Researcher: The target is a DUF2116 family Zn-ribbon domain-containing protein from Rikenellaceae.

Target sequence: MEEENRYCPNCNGLISGRSDKRFCSDSCRTMYNNRIYRERREEVARIDRILKKNHAIIEKLYAMGERRISFVALFGMGFNFDYMTSLRENPDTGSSFIIGCYDYSYIIGNDGTVVIDRKRTTLL

Starting minibinder: NEDEDDKKLIEEVIFQLIQFARFNDESALEELVKILRGFSKEQVEMLQKKFEEAFKNRDDKKAEKAKRVLKALLENPDSGDIEILLKYILEQ

This is the structural model for those sequences.
Amino acid sequence: MEEENRYCPNCNGLISGRSDKRFCSDSCRTMYNNRIYRERREEVARIDRILKKNHAIIEKLYAMGERRISFVALFGMGFNFDYMTSLRENPDTGSSFIIGCYDYSYIIGNDGTVVIDRKRTTLL
Amino acid sequence: NEDEDDKKLIEEVIFQLIQFARFNDESALEELVKILRGFSKEQVEMLQKKFEEAFKNRDDKKAEKAKRVLKALLENPDSGDIEILLKYILEQ
């Protein structure tokens, strides 16, 4: 056989027409590409949702005037301490870390107290 | 007052349970043993209630580890050796 049958990657239907046609329709091409894009981005999207939830929790607490909160209370609100946007050593103590969550920061004390602060954006 | 001191101790225990579940930090487990040996029956009951509140929406491997550790500590209050306690937990 000089040519083989070609099947649509989205619906597995037979492709007819020009030899450079890769999908049976524009609808199938769009559906396929959207699915592949979502699959490739799924892990990034999962982590984005975790970080966004963390940010929403800290933003609300800060807006309410809370600057100190227990680790256990944050944990119970659904805050995920395993994900952050930045991490650096606290220069004042040398033994703790300043953890970033977008435009906010927090420090976890050894006594289970979390101190929340707002990062200041310095313009050039 | 004594009620605020109990609340602080109970939160410390839960904090250390979470940190042990996250990091396998033996110092967190050592601190847990020291604190729990001093707990009254009433403090144990408050701890269990507060623990359930903190973990009610957590159903992951780290949450299950924290639950197993607490159960083992409360069932084996006379255990003085953390490595023996860890072997007991792992053998379940």
């Amino acid at each position: 056989m000089e040519e083989e049958n070609r099947y649509c990657p989205n619906c597995n239907g037979l492709i007819s027409g020009r030899s450079d046609k890769r999908f049976c329709s524009d609808s199938c091409r769009t559906m396929y590409n959207n699915r592949i894009y979502r699959e490739r981005r799924e892990e990034v999207a999962r982590i984005d949702r975790i970080l966004k939830k963390n940010h929403a929790i800290i933003e609300k607490l800060y807006a309410m005037g809370e600057r100190r909160i227990s680790f256990v209370a944050l944990f119970g609100m659904g805050f995920n301490f395993d994900y952050m946007t930045s991490l650096r050593e606290n220069p004042d103590t040398g033994s703790s870390f300043i953890i970033g969550c977008y435009d906010y920061s927090y420090i976890i004390g050894n006594d289970g107290t979390v101190v929340i602060d707002r990062k200041r954006t310095t313009l050039l | 007052n004594e009620d605020e001191d109990d609340k602080k101790l109970i939160e410390e225990v839960i904090f250390q349970l979470i940190q042990f579940a996250r990091f396998n930090d033996e110092s967190a487990l050592e601190e847990l043993v020291k604190i729990l040996r001093g707990f009254s029956k009433e403090q144990v009951e408050m701890l269990q209630k507060k623990f359930e509140e903190a973990f009610k929406n957590r159903d992951d491997k780290k949450a299950e580890k924290a639950k197993r550790v607490l159960k083992a500590l409360l069932e084996n209050p006379d255990s003085g050796d953390i490595e023996i306690l860890l072997k007991y937990i792992l053998e379940q």

Modeller: All structures and binding outcomes here are computed predictions, not measurements.

Researcher: How does the binder fare with Gln19Met and Arg22Glu?

Modeller: Predicted binding is greatly impaired, with no reliable placement on the target. In helix 1, Gln19 originally grazes the target's Phe71, while Arg22 lies against its Phe81, hydrogen-bonds to that backbone and forms a salt bridge with its Asp82. Glutamate would plausibly repel Asp82, though either mutation could contribute.

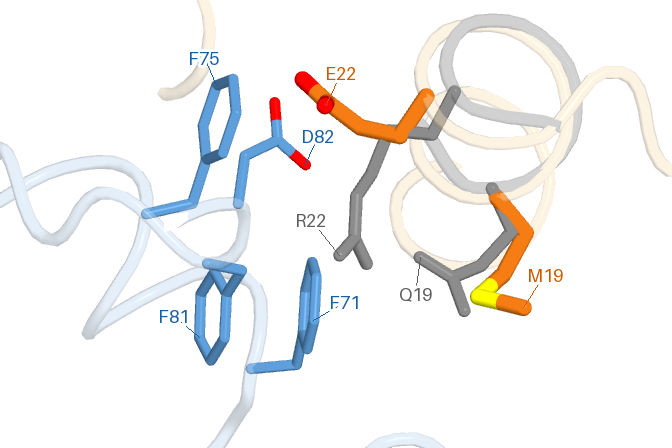
Gln19Met and Arg22Glu overlaid on the baseline pose near target Phe71, Phe81 and Asp82, with old side chains gray, new ones orange and target residues blue. Here and below, any dashes link polar atoms that lie close in one sampled model; the text follows the consensus of the predictions, so the two can differ.

Researcher: Do Ile18Leu and Arg22Pro cost us binding?

Modeller: Yes, heavily: the prediction finds no dependable pose. Baseline Ile18 rests against the target's Phe71 and Phe75. Leucine may fit differently, while proline removes arginine's charge and could disrupt helix 1.

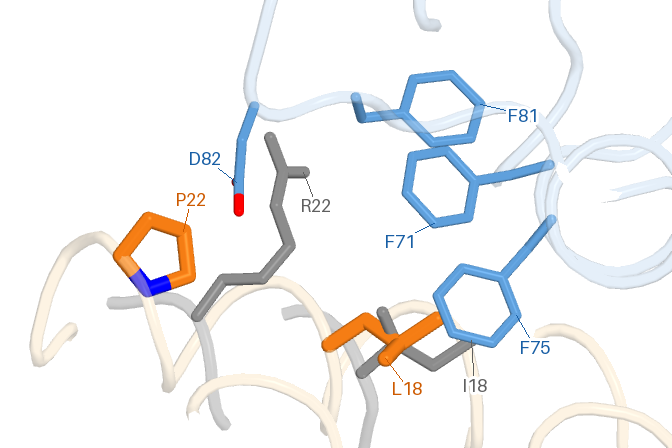
Ile18Leu and Arg22Pro near target Phe71, Phe75, Phe81 and Asp82.

Researcher: Is Lys62Asn worse than the baseline?

Modeller: No, it is predicted to be better and becomes the baseline. This helix 4 position trades a salt bridge with the target's Asp82 for a hydrogen bond, and binder Gln19 settles against target Phe71. A shorter, neutral partner may suit an aspartate already paired with binder Arg22.

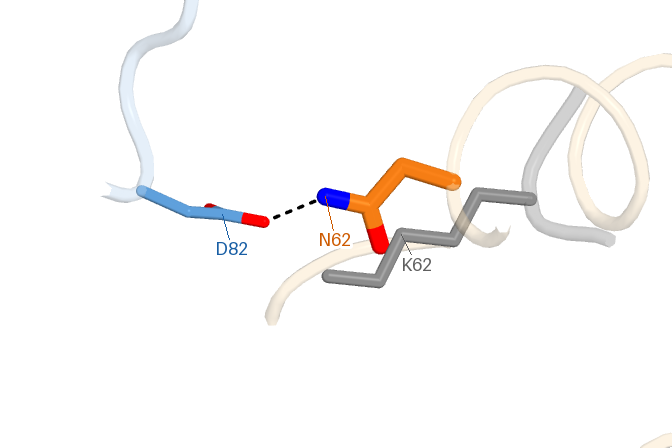
Lys62Asn beside target Asp82.

Researcher: Characterise Phe15Glu with Arg58Ile.

Modeller: Modelled binding is severely impaired, and the pose is uncertain. Baseline Phe15 contacts the target's Phe71 and Gly112. Arg58, in a binder loop, leans on target Phe75 and hydrogen-bonds to the backbones of Phe75 and Phe79. Isoleucine's side chain cannot make those bonds, and glutamate puts charge beside a hydrophobic ring; either could hurt.

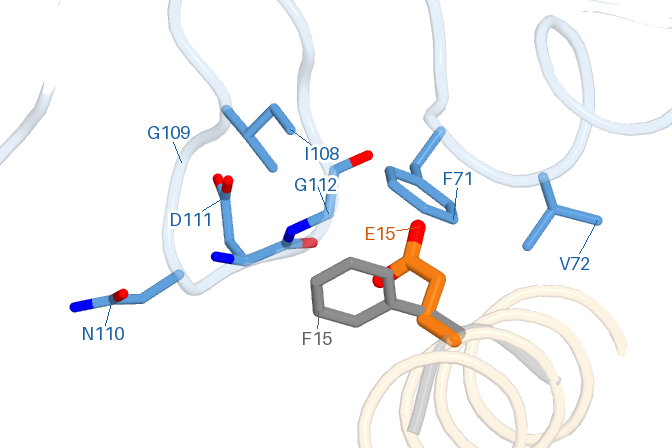
Phe15Glu overlaid on the baseline pose near target Phe71 and Gly112.

Researcher: Do we lose anything with Ala54Val?

Modeller: No, it gains predicted binding and is carried forward. In helix 3, alanine only brushes the target's Val72, Phe75 and Gly76. Valine sits firmly against Val72 and Phe75, probably filling spare hydrophobic space.

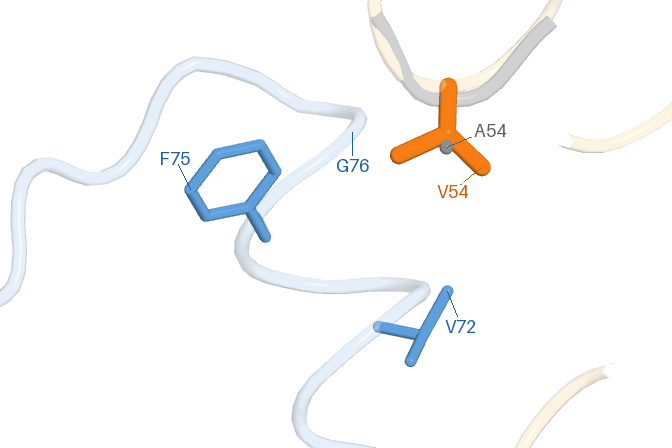
Ala54Val beside target Val72, Phe75 and Gly76.

Researcher: Is the candidate with Arg22Leu and Arg58Lys worse?

Modeller: Yes, far worse in the prediction. Leu22 meets the target's Phe75 but abandons Phe81 and Asp82. Lys58 keeps the Phe75 contacts but loses the Phe79 backbone bond. Binder Gln19 and Asn62 also lose their partners, suggesting a wider loosening.

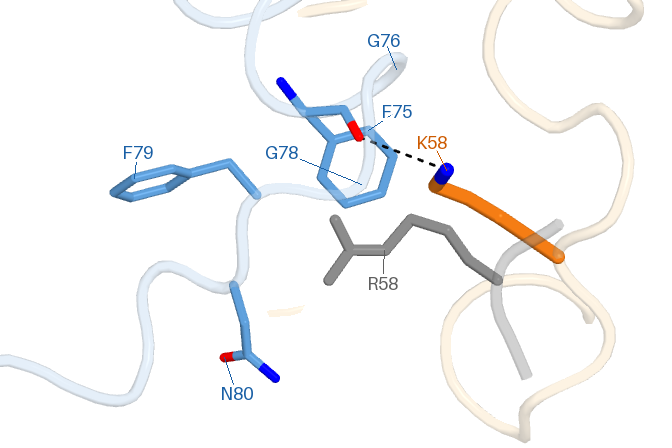
Arg58Lys near target Phe75 and Phe79.

Researcher: What about Phe55Met with Arg58Lys?

Modeller: Predicted binding is essentially unchanged, so the baseline stays. In helix 3, methionine takes over phenylalanine's contact with the target's Phe75, and Lys58 preserves arginine's backbone bonds. Lysine's acceptability here points toward Arg22Leu as the previous candidate's main problem.

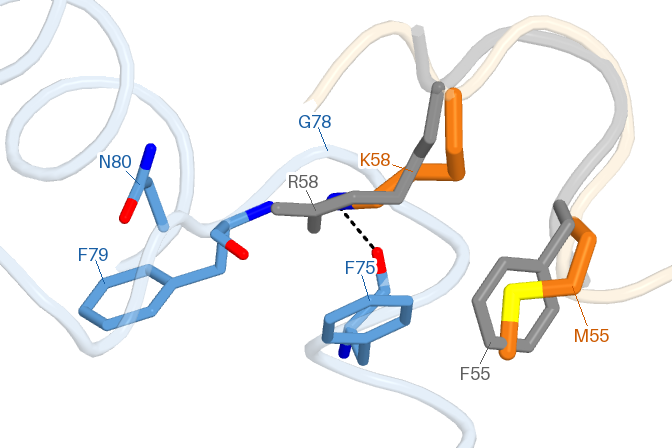
Phe55Met and Arg58Lys near target Phe75 and Phe79.

Researcher: Is there a cost to Glu12Leu with Phe55Met?

Modeller: No, modelled binding improves, and both join the baseline. Glu12 in helix 1 has no lasting target contact, whereas leucine skims the target's Asn110 and Asp111. Met55 stays against target Phe75, and binder Phe15 now reaches target Ile108. Removing a negative charge near Asp111 may help, but neither mutation appears alone.

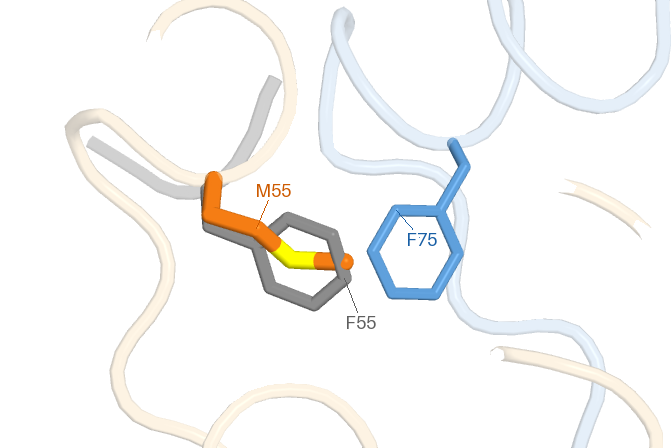
Phe55Met beside target Phe75.

Researcher: Is Ala63Pro worse than that baseline?

Modeller: Yes, it is predicted to be much worse. Alanine's faint contact with the target's Phe75 disappears, which seems too little to explain the drop. Proline may distort helix 4, next to binder Asn62.

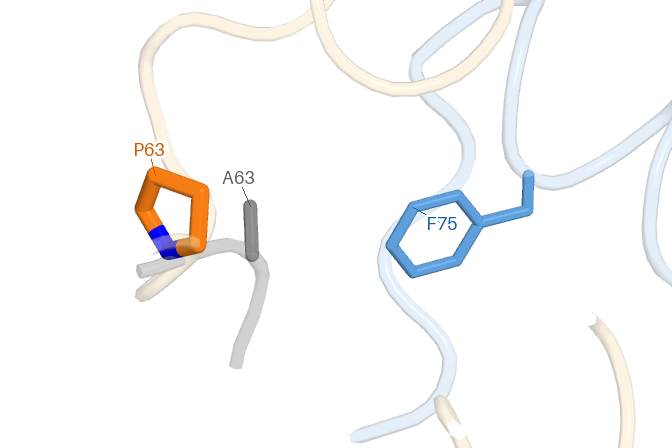
Ala63Pro near target Phe75.

Researcher: Describe the outcome of Phe15Leu with Gln19Met.

Modeller: Predicted binding falls sharply, leaving no trustworthy pose. Baseline Phe15 spans the target's Phe71, Ile108, Asp111 and Gly112, and Gln19 also lies against Phe71. Changing both may undermine helix 1's seating there.

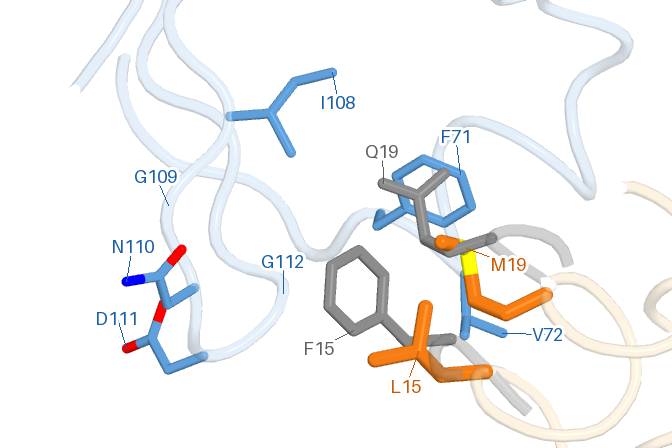
Phe15Leu and Gln19Met near target Phe71, Ile108, Asp111 and Gly112.

Researcher: Do Glu11Tyr and Phe15Leu cost us anything?

Modeller: Yes, the predicted loss is large. In helix 1, Glu11 hydrogen-bonds to the target's Ser70. Tyrosine instead rests against Ser70 and Val72 and bonds to the Gly112 backbone, while Leu15 retains only target Phe71. Tyrosine's new contacts apparently cannot make up for what is lost.

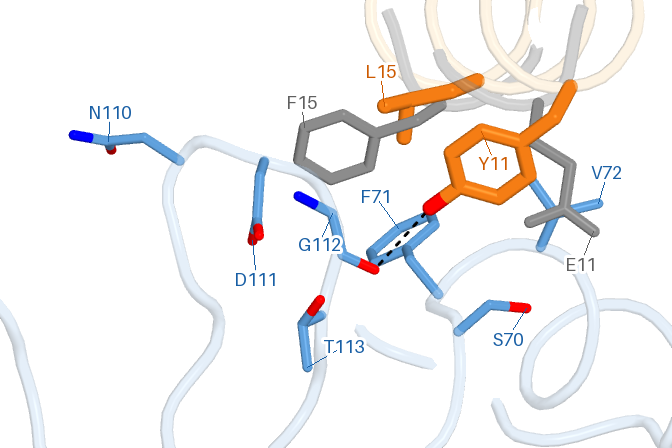
Glu11Tyr and Phe15Leu near target Ser70, Phe71, Val72 and Gly112.

Researcher: Is Phe15Trp with Arg22Tyr worse than the baseline?

Modeller: Yes, by a wide predicted margin. Trp15 keeps the target's Phe71 and Gly112 but misses Ile108 and Asp111. Tyr22 contacts target Phe75 instead of Phe81 and Asp82, and binder Gln19 and Asn62 disengage. This resembles the Arg22Leu candidate, so tryptophan's share is unclear.

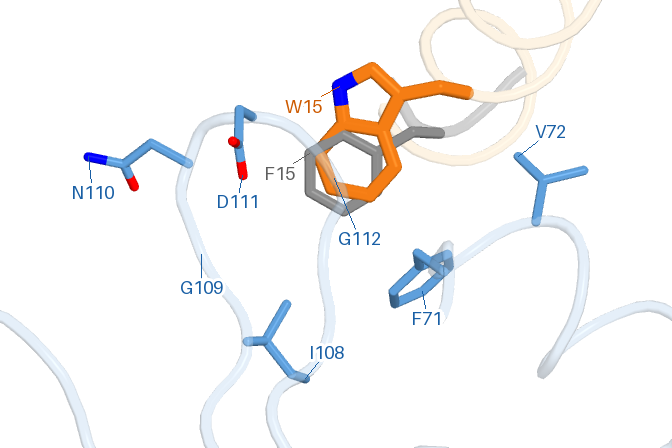
Phe15Trp near target Phe71, Ile108, Asp111 and Gly112.

Researcher: What does Phe15Leu do alone?

Modeller: It impairs predicted binding. Leucine holds the target's Phe71 but loses Ile108, Asp111 and Gly112, probably lacking the ring's reach. The drop is smaller than with Gln19Met or Glu11Tyr added, suggesting that each does further harm alongside it.

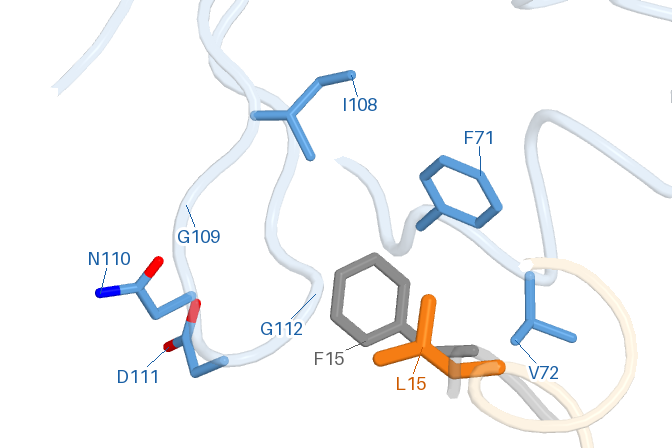
Phe15Leu near target Phe71, Ile108, Asp111 and Gly112.

Researcher: Does Leu12Phe sacrifice any binding?

Modeller: No, predicted binding holds, and we keep leucine. The ring lies against the target's Asp111, which leucine merely skims. Extra hydrophobic contact probably offers little beside this polar loop.

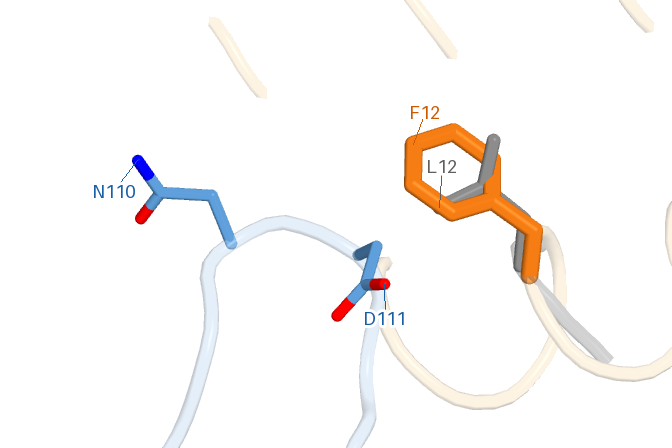
Leu12Phe beside target Asn110 and Asp111.

Researcher: Is Gln19Ile worse than the baseline?

Modeller: Yes, it is modelled as far worse. Isoleucine loses glutamine's contact with the target's Phe71. Binder Arg22 also leaves target Phe81, backbone bond included, and presses against Asp82. Position 19 may therefore help orient that arginine, one helical turn away.

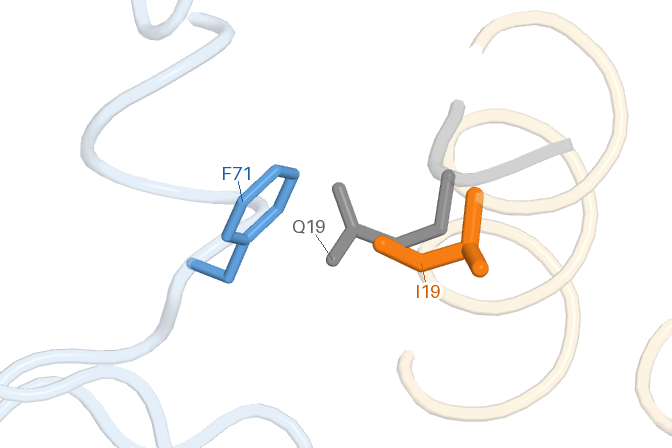
Gln19Ile near target Phe71.

Researcher: Characterise Glu11Asp with Ala63Ser.

Modeller: Expected binding is about the same, so neither is kept. Asp11 preserves the hydrogen bond to the target's Ser70 and adds contact with Val72. Ser63, like alanine, just grazes target Phe75. Both substitutions seem conservative enough to be tolerated.

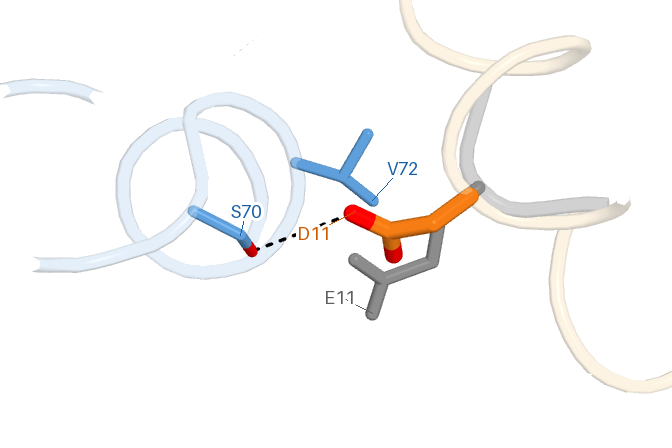
Glu11Asp beside target Ser70 and Val72.

Researcher: Do Arg22Glu and Val54Ala cost us binding?

Modeller: Yes, a great deal is predicted to be lost. Glu22 gives up the target's Phe81 and places a negative charge near its Asp82. Ala54 only brushes target Val72, Phe75 and Gly76, undoing valine's earlier gain, and binder Gln19 leaves target Phe71. Repulsion and looser packing probably both contribute.

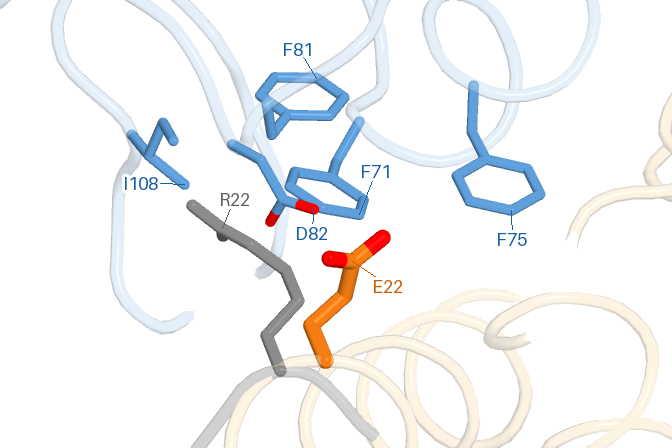
Arg22Glu near target Phe81 and Asp82.

Researcher: Which design is best overall?

Modeller: The one carrying Glu12Leu, Ala54Val, Phe55Met and Lys62Asn. It has a confidently modelled interface and is predicted to bind far better than the start.

Final sequence: NEDEDDKKLIELVIFQLIQFARFNDESALEELVKILRGFSKEQVEMLQKKFEEVMKNRDDKNAEKAKRVLKALLENPDSGDIEILLKYILEQ

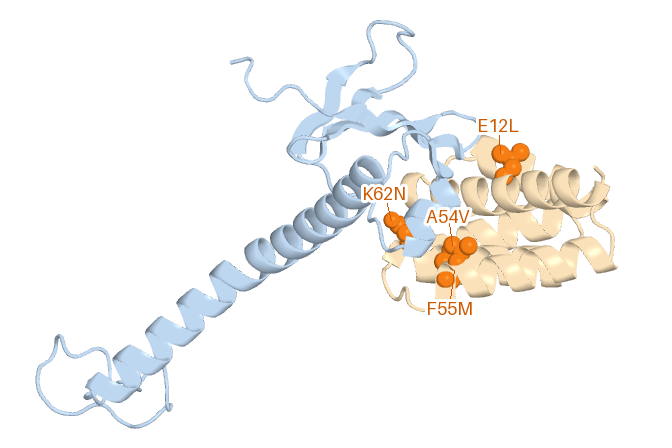
The final complex, with the target pale blue, the binder pale orange and side chains that differ from the start as orange spheres.

Researcher: What does this target want from a binder?

Modeller: The predictions favor hydrophobic cover over the target's Phe71, Val72 and Phe75, supplied by binder Ile14, Phe15, Ile18, Val54 and Met55. Phenylalanine at 15 also reaches the target's Ile108 region, and valine at 54 outperforms alanine. Binder Gln19 is worth retaining against Phe71.

Around that patch, they favor specific polar partners: Arg22 for the target's Phe81 backbone and Asp82, Asn62 for Asp82, arginine or possibly lysine at 58 for the Phe75 and Phe79 backbones, and an acidic residue at 11 for Ser70. Leucine and phenylalanine serve about equally at binder position 12.

They argue against shrinking Phe15, putting isoleucine at 19 or proline at 63, and replacing Arg22, especially with a negative charge. Every candidate lacking that arginine fares far worse in the predictions, although each also carries another mutation.